# Exploring a minibinder interface on CinA

The binder covers a surface of the bacterial damage-inducible protein CinA where a helix runs beside strands and their connecting loops. The patch is rich in glutamate and aspartate, with leucine and alanine providing nonpolar ground among the charges.

The target sequence is: MTDSPTNFTPSQPSTVHHLAAQVVEACTAQGLRLGTAESTTGGLLGHLLVSVPGASKVFIGGVVAYHGHPKMNLLHVERATLKEYGSVNTHTTLAMAEGALEQLEVDIALAESGIASPTDNPDRPGGLYSLTMLHADSSEKSELVRISGDRSETMYGAAEILFGWVLEHIQNS

The starting binder, 73 residues long, is: QFLNPKRRERLAESSPEHRMRILKWLARLARRKGGSPEIRAKLRIIERMMREAEAEMAAEAEADDDDDDDDDQ

The binder meets CinA with its N-terminal loop, its first two helices and the loop between them. Each trial makes a few replacements in the baseline, the best design up to that point. All structures and changes in binding here come from computation, not experiment.

## Trial 1: N4R + K33A

N4R + K33A is predicted to be deleterious. In the binder's N-terminal loop, N4 only grazes the target's S138, whereas arginine hydrogen-bonds to that residue's backbone and lies against S139. On helix 2, alanine gives up K33's salt bridge to target D137, and binder H18 also loses a hydrogen bond to the target's H76 backbone. These losses may outweigh the gain, and the baseline stays.

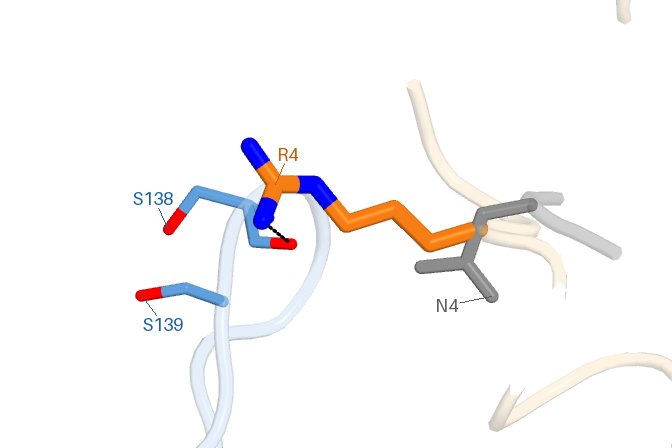
N4R beside target S138 and S139, with the old side chain in gray, the new one in orange and target residues in blue. Only one of the repeated predictions is pictured each time, with dashes for its possible hydrogen bonds; the text follows the consensus of the predictions, so the two can differ.

## Trial 2: F2I + L29Y

F2I + L29Y gives a better predicted binder. Both original residues make only glancing contact. Now the backbone of I2, in the N-terminal loop, hydrogen-bonds to target S138, while Y29 on helix 2 rests against target A136. Alanine's small side chain plausibly leaves room for a broad ring. Neither replacement can be credited alone, and both enter the baseline.

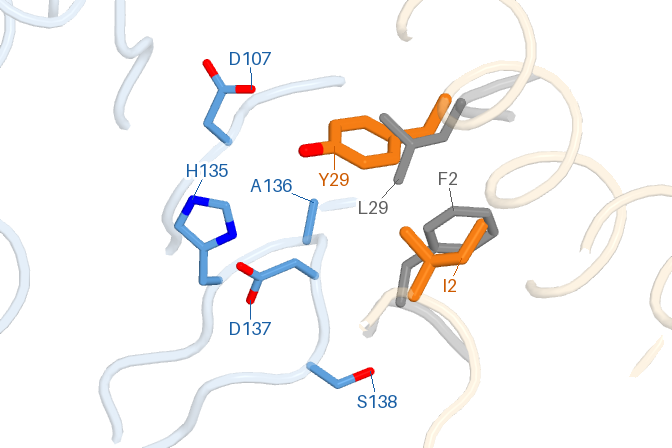
F2I + L29Y with target D107 and H135 through S138.

## Trial 3: I2R + R7G

With I2R + R7G, the design ranks far lower, and the model cannot place it reliably on CinA. In the baseline, I2's backbone bonds to target S138, and R7 on helix 1 hydrogen-bonds to S138 and the A136 backbone. Glycine removes that side chain and tends to destabilize helices, a likely cost, though I2R may contribute. Neither is kept.

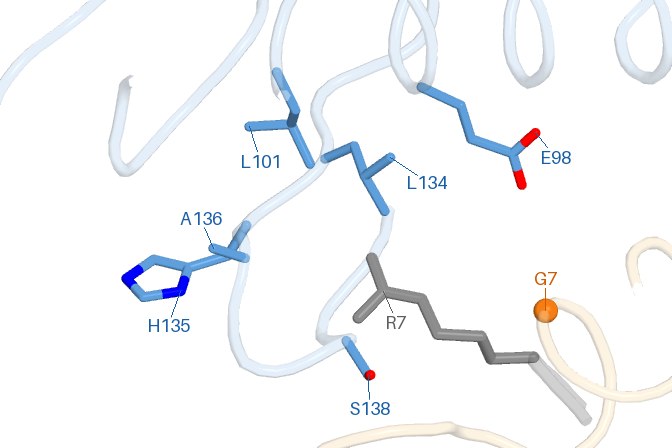
R7G near target E98, L101, A136 and S138.

## Trial 4: I22L + L26Y

I22L + L26Y is predicted to be neutral. Both sit on helix 2. Leucine lies against target E98 and E102 just as isoleucine does, and tyrosine, like the leucine it replaces, only brushes A136. Binder I2 and R7 pick up contacts along the target's H135 to S138 stretch without a clear benefit, so the baseline is unchanged.

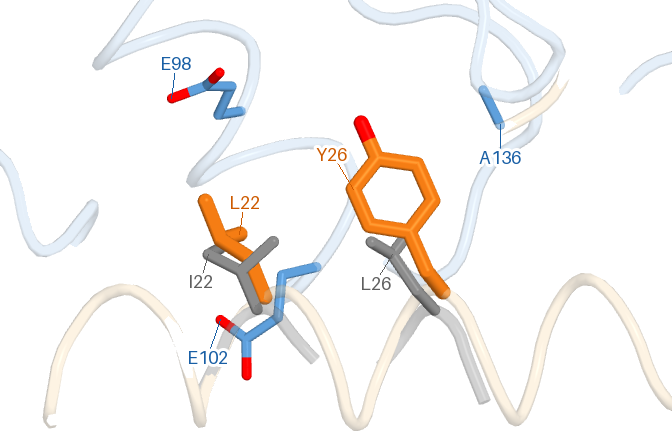
I22L + L26Y with target E98, E102 and A136.

## Trial 5: R10N + R21Y

R10N + R21Y underperforms badly in silico, leaving no trustworthy binding arrangement. Helix 1 loses the arginine that forms a salt bridge with target E140. Helix 2 loses the one that hydrogen-bonds to target H76 and lies along E102. Removing positive charge probably suits this acidic surface poorly, and the pair is dropped.

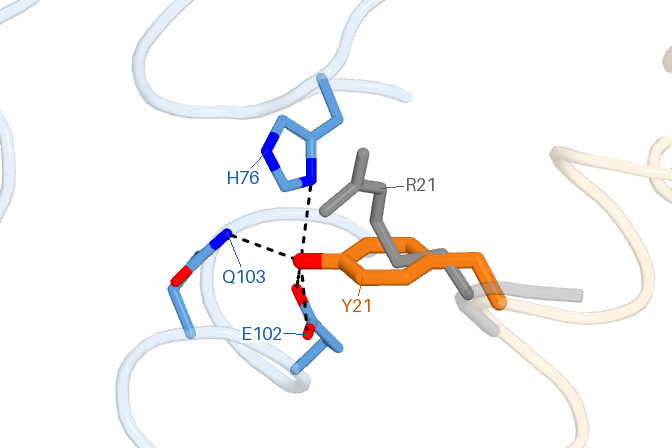
R21Y beside target H76, E102 and Q103.

## Trial 6: L3M + R7I

The L3M + R7I variant is a poorer predicted binder. Loop position 3 only skims target S138 with either residue. Isoleucine at 7 nestles against target L94, L134, S138 and E140, but its side chain cannot make arginine's hydrogen bonds. Binder Q1 also loses its bonds to D137 and S138, and R32 its salt bridge to E105. Added nonpolar contact apparently fails to repay the polar losses, and the baseline stands.

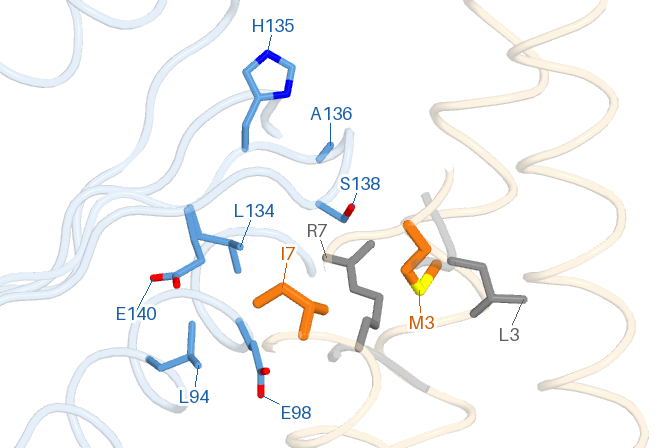
R7I + L3M with target residues including L94, L134, S138 and E140.

## Trial 7: Q1Y + W25M

Q1Y + W25M is predicted to be strongly deleterious. At the N-terminus, tyrosine retains Q1's backbone bond to target D137 and trades the one to S138 for a hydrogen bond to E98. On helix 2, methionine still touches target L101 and E102, but loses tryptophan's contact with A136 and its bond to the L101 backbone. A flexible chain may cover this patch less well than a ring. Both replacements are discarded.

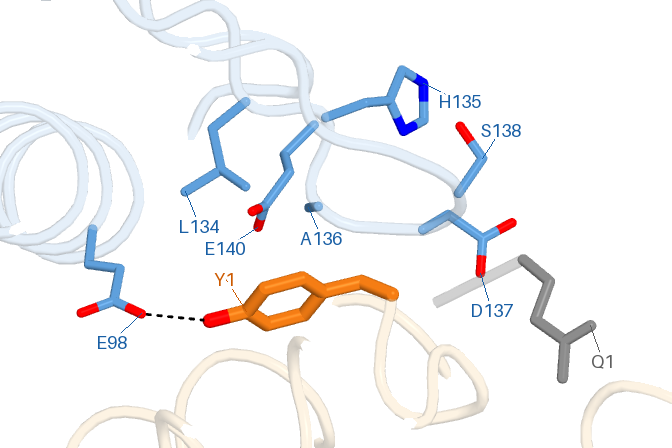
Q1Y near target E98, A136, D137 and S138, with the old binder laid onto the new pose.

## Trial 8: H18K + Y29R

H18K + Y29R ranks lower than the baseline and is set aside. At the start of helix 2, lysine leans on target E78 much as histidine does. R29 retains contact with A136 and adds salt bridges to target D107 and D137. Meanwhile, binder K6 loses its salt bridge to E140, and Q1 its bond to S138. The contacts do not clearly explain the decline, but new charge pairs evidently need not improve a design.

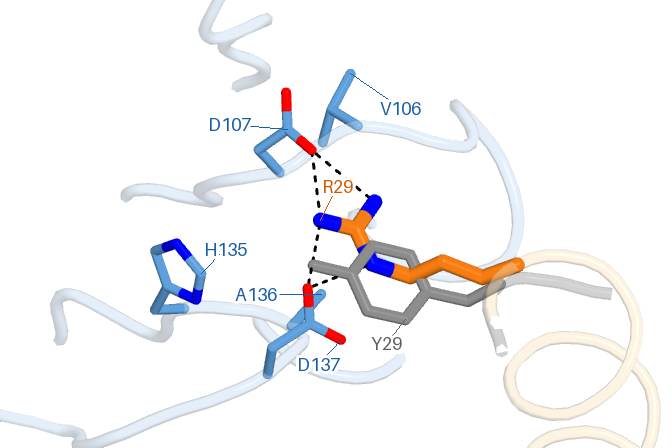
Y29R beside target D107, A136 and D137.

## Trial 9: N4D + R10E + R32F

N4D + R10E + R32F makes a much poorer predicted binder, with no dependable placement on the target. In the baseline, N4 touches target S138, R10 pairs with E140, and R32 on helix 2 pairs with E105 despite sitting near the target's positive R33. The replacements add negative charge and remove positive charge opposite an acidic patch, so repulsion is a reasonable explanation. None is retained.

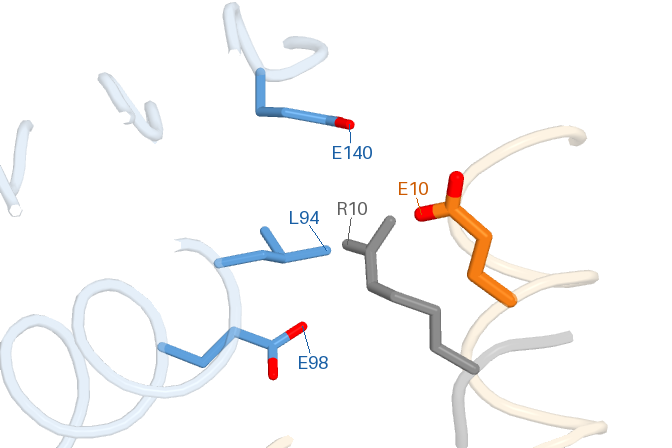
R10E near target L94, E98 and E140.

## Trial 10: R7K + S15K

R7K + S15K ranks far lower, and the modelled docking becomes uncertain. Lysine preserves R7's charge but lacks the branched tip that can bond to target A136 and S138 together. S15, in the loop between the helices, holds target E78 through both backbone and side chain, a close fit that long lysine may disrupt. Either could be responsible, and the baseline remains.

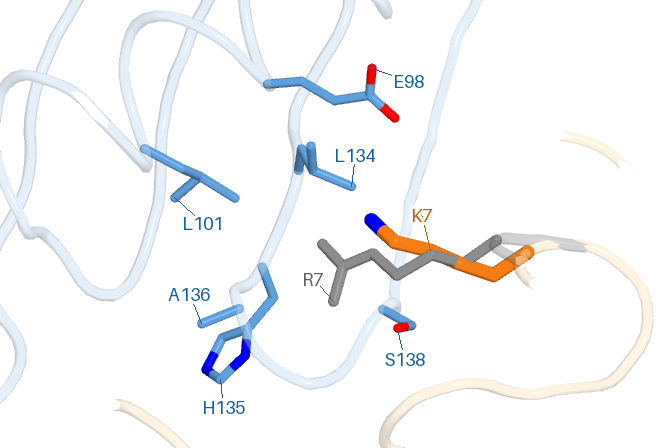
R7K near target E98, L134, A136 and S138.

## Trial 11: I22L + W25F + L26Y

I22L + W25F + L26Y outperforms the baseline in silico, and all are carried forward. L22 keeps isoleucine's contacts with target E98 and E102, and Y26 now settles against A136. F25 gives up tryptophan's hydrogen bond to the L101 backbone but still covers L101, E102 and A136, and adds E105.

Because I22L + L26Y was neutral on the same baseline, W25F makes the difference, at least alongside those partners. The smaller ring may seat better, and the hydrogen bond appears dispensable.

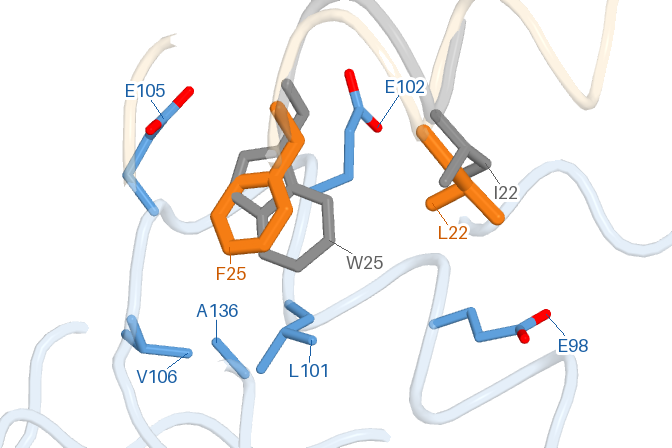
W25F + I22L with target E98, L101, E102, E105, V106 and A136.

## Trial 12: K6R + R21K + L22H

K6R + R21K + L22H is predicted to be highly deleterious. On helix 1, R6 turns a faint contact with target E140 into a salt bridge. However, K21 loses arginine's hydrogen bond to target H76, and neither K21 nor H22 maintains contact with E102. Loosening helix 2 here probably costs more than the new bridge supplies, and the set is rejected.

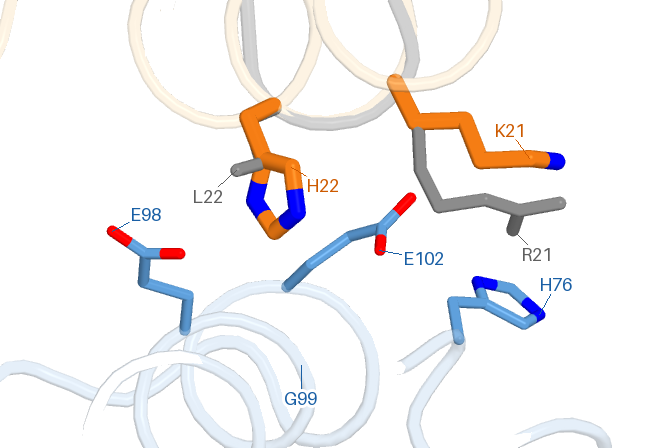
R21K + L22H with target H76, E98, G99 and E102.

## Trial 13: Q1N + Y29L

Q1N + Y29L underperforms by a wide margin in silico and is not adopted. N1 preserves the backbone bond to target D137. In this baseline, Y29 hydrogen-bonds to target D107 and lies across D107, A136 and D137, whereas leucine reaches only A136. The visible losses point to position 29, although Q1N cannot be ruled out.

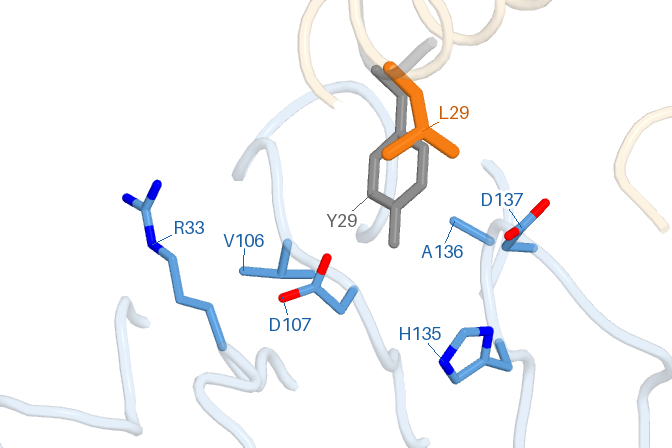
Y29L near target D107, A136 and D137.

## Trial 14: S14M + H18N

S14M + H18N ranks higher and becomes the baseline. In the loop between the helices, S14 hardly reaches target E78, while the longer methionine extends to E98. N18 replaces histidine's simple contact with E78 with hydrogen bonds to E78 and the target's H76 backbone, a role that suits a compact amide. Binder R7 also gains a salt bridge to E98, and the N-terminal backbone contacts shift toward S138. The benefit belongs to the pair.

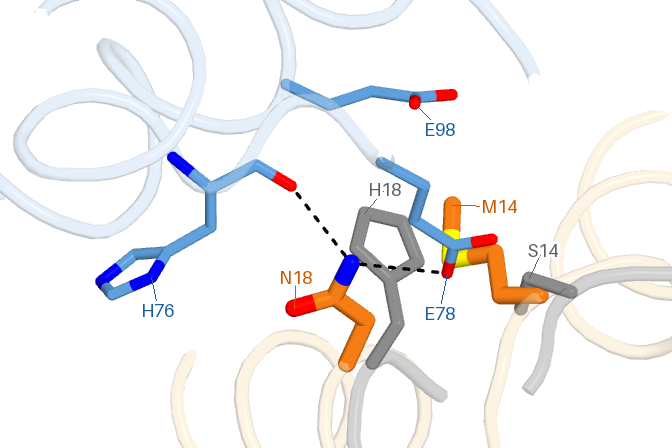
H18N + S14M with target H76, E78 and E98.

## Trial 15: R7S + Y29N

R7S + Y29N yields a poorer predicted binder. R7 now lies against target L134 and S138 while forming salt bridges with E98 and E140, but serine scarcely reaches S138. N29 likewise retains only a trace of tyrosine's contact with A136. Binder L3 and M14 lose contacts too. Both new side chains seem too short for their sites, and neither is kept.

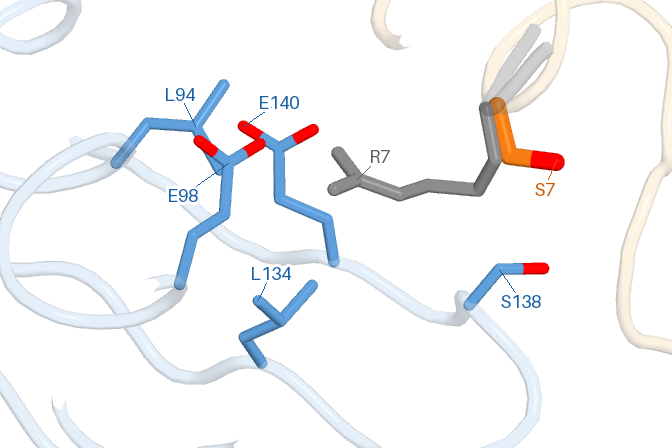
R7S near target L94, E98, L134, S138 and E140.

## Trial 16: R10Y + M14L + Y26A

The R10Y + M14L + Y26A design ranks much lower. Y10 touches target L94 and E98 but cannot form R10's salt bridge, here made with E98. L14 contacts E78 instead of E98, and A26 loses tyrosine's hold on A136. Binder R7 also parts from E140. The decline may reflect several weakened sites, and the baseline holds.

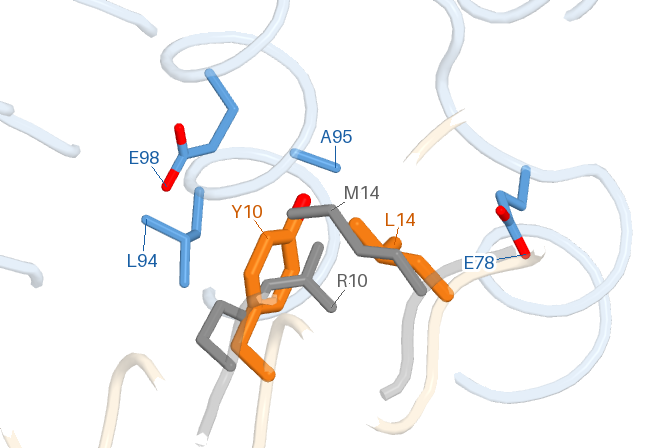
R10Y + M14L with target E78, L94, A95 and E98.

## Trial 17: F25K + R28K

F25K + R28K underperforms sharply in silico and is not kept. On helix 2, K28 maintains arginine's salt bridge to target E105. K25 gains a salt bridge to D107 and a hydrogen bond to the V106 backbone, but leaves A136 and approaches the target's positive R33. Binder Q1, L3 and M14 also lose contacts. As with methionine, the missing ring may matter, here compounded by repulsion.

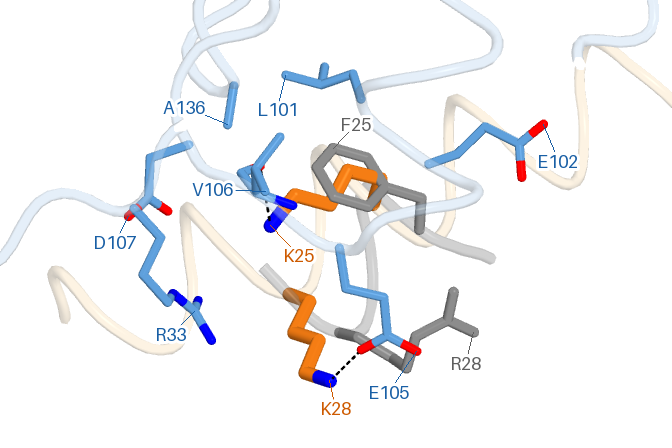
F25K + R28K with target R33, L101, E102, E105, V106, D107 and A136.

## The resulting design

The best design overall comes from trial 14 and carries F2I + S14M + H18N + I22L + W25F + L26Y + L29Y. It ranks far higher than the start, with a confidently predicted interface.

Its sequence is: QILNPKRRERLAEMSPENRMRLLKFYARYARRKGGSPEIRAKLRIIERMMREAEAEMAAEAEADDDDDDDDDQ

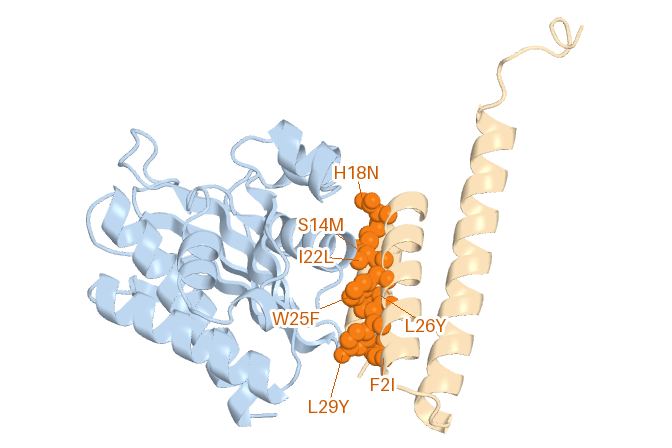
The whole final complex, with the target in pale blue, the binder in pale orange and side chains that differ from the start as orange spheres.

## What CinA wants from a binder

The predictions favor an aromatic face on helix 2. Phenylalanine at binder position 25, covering target L101, E102, E105 and A136, has the most direct support. Tyrosines at 26 and 29 join it around A136, with leucine or isoleucine at 22 against E98.

Around these rings, the predictions favor positive side chains facing the target's acids: binder K6 and R7 toward E140, R7 and R10 toward E98, R21 along H76 and E102, and R28 toward E105. Every variant replacing R7, R10 or R21 ranks lower, though each carries other changes.

At the edges, the favored design uses small polar residues, S15 and N18, to hydrogen-bond around target H76 and E78. Binder M14 reaches E98, and the N-terminal backbone bonds to target D137 and S138.

The predictions argue against adding acidic residues opposite this patch, assuming lysine can stand in for arginine, or trading the rings at 25 and 29 for nonaromatic side chains, even ones that make new salt bridges.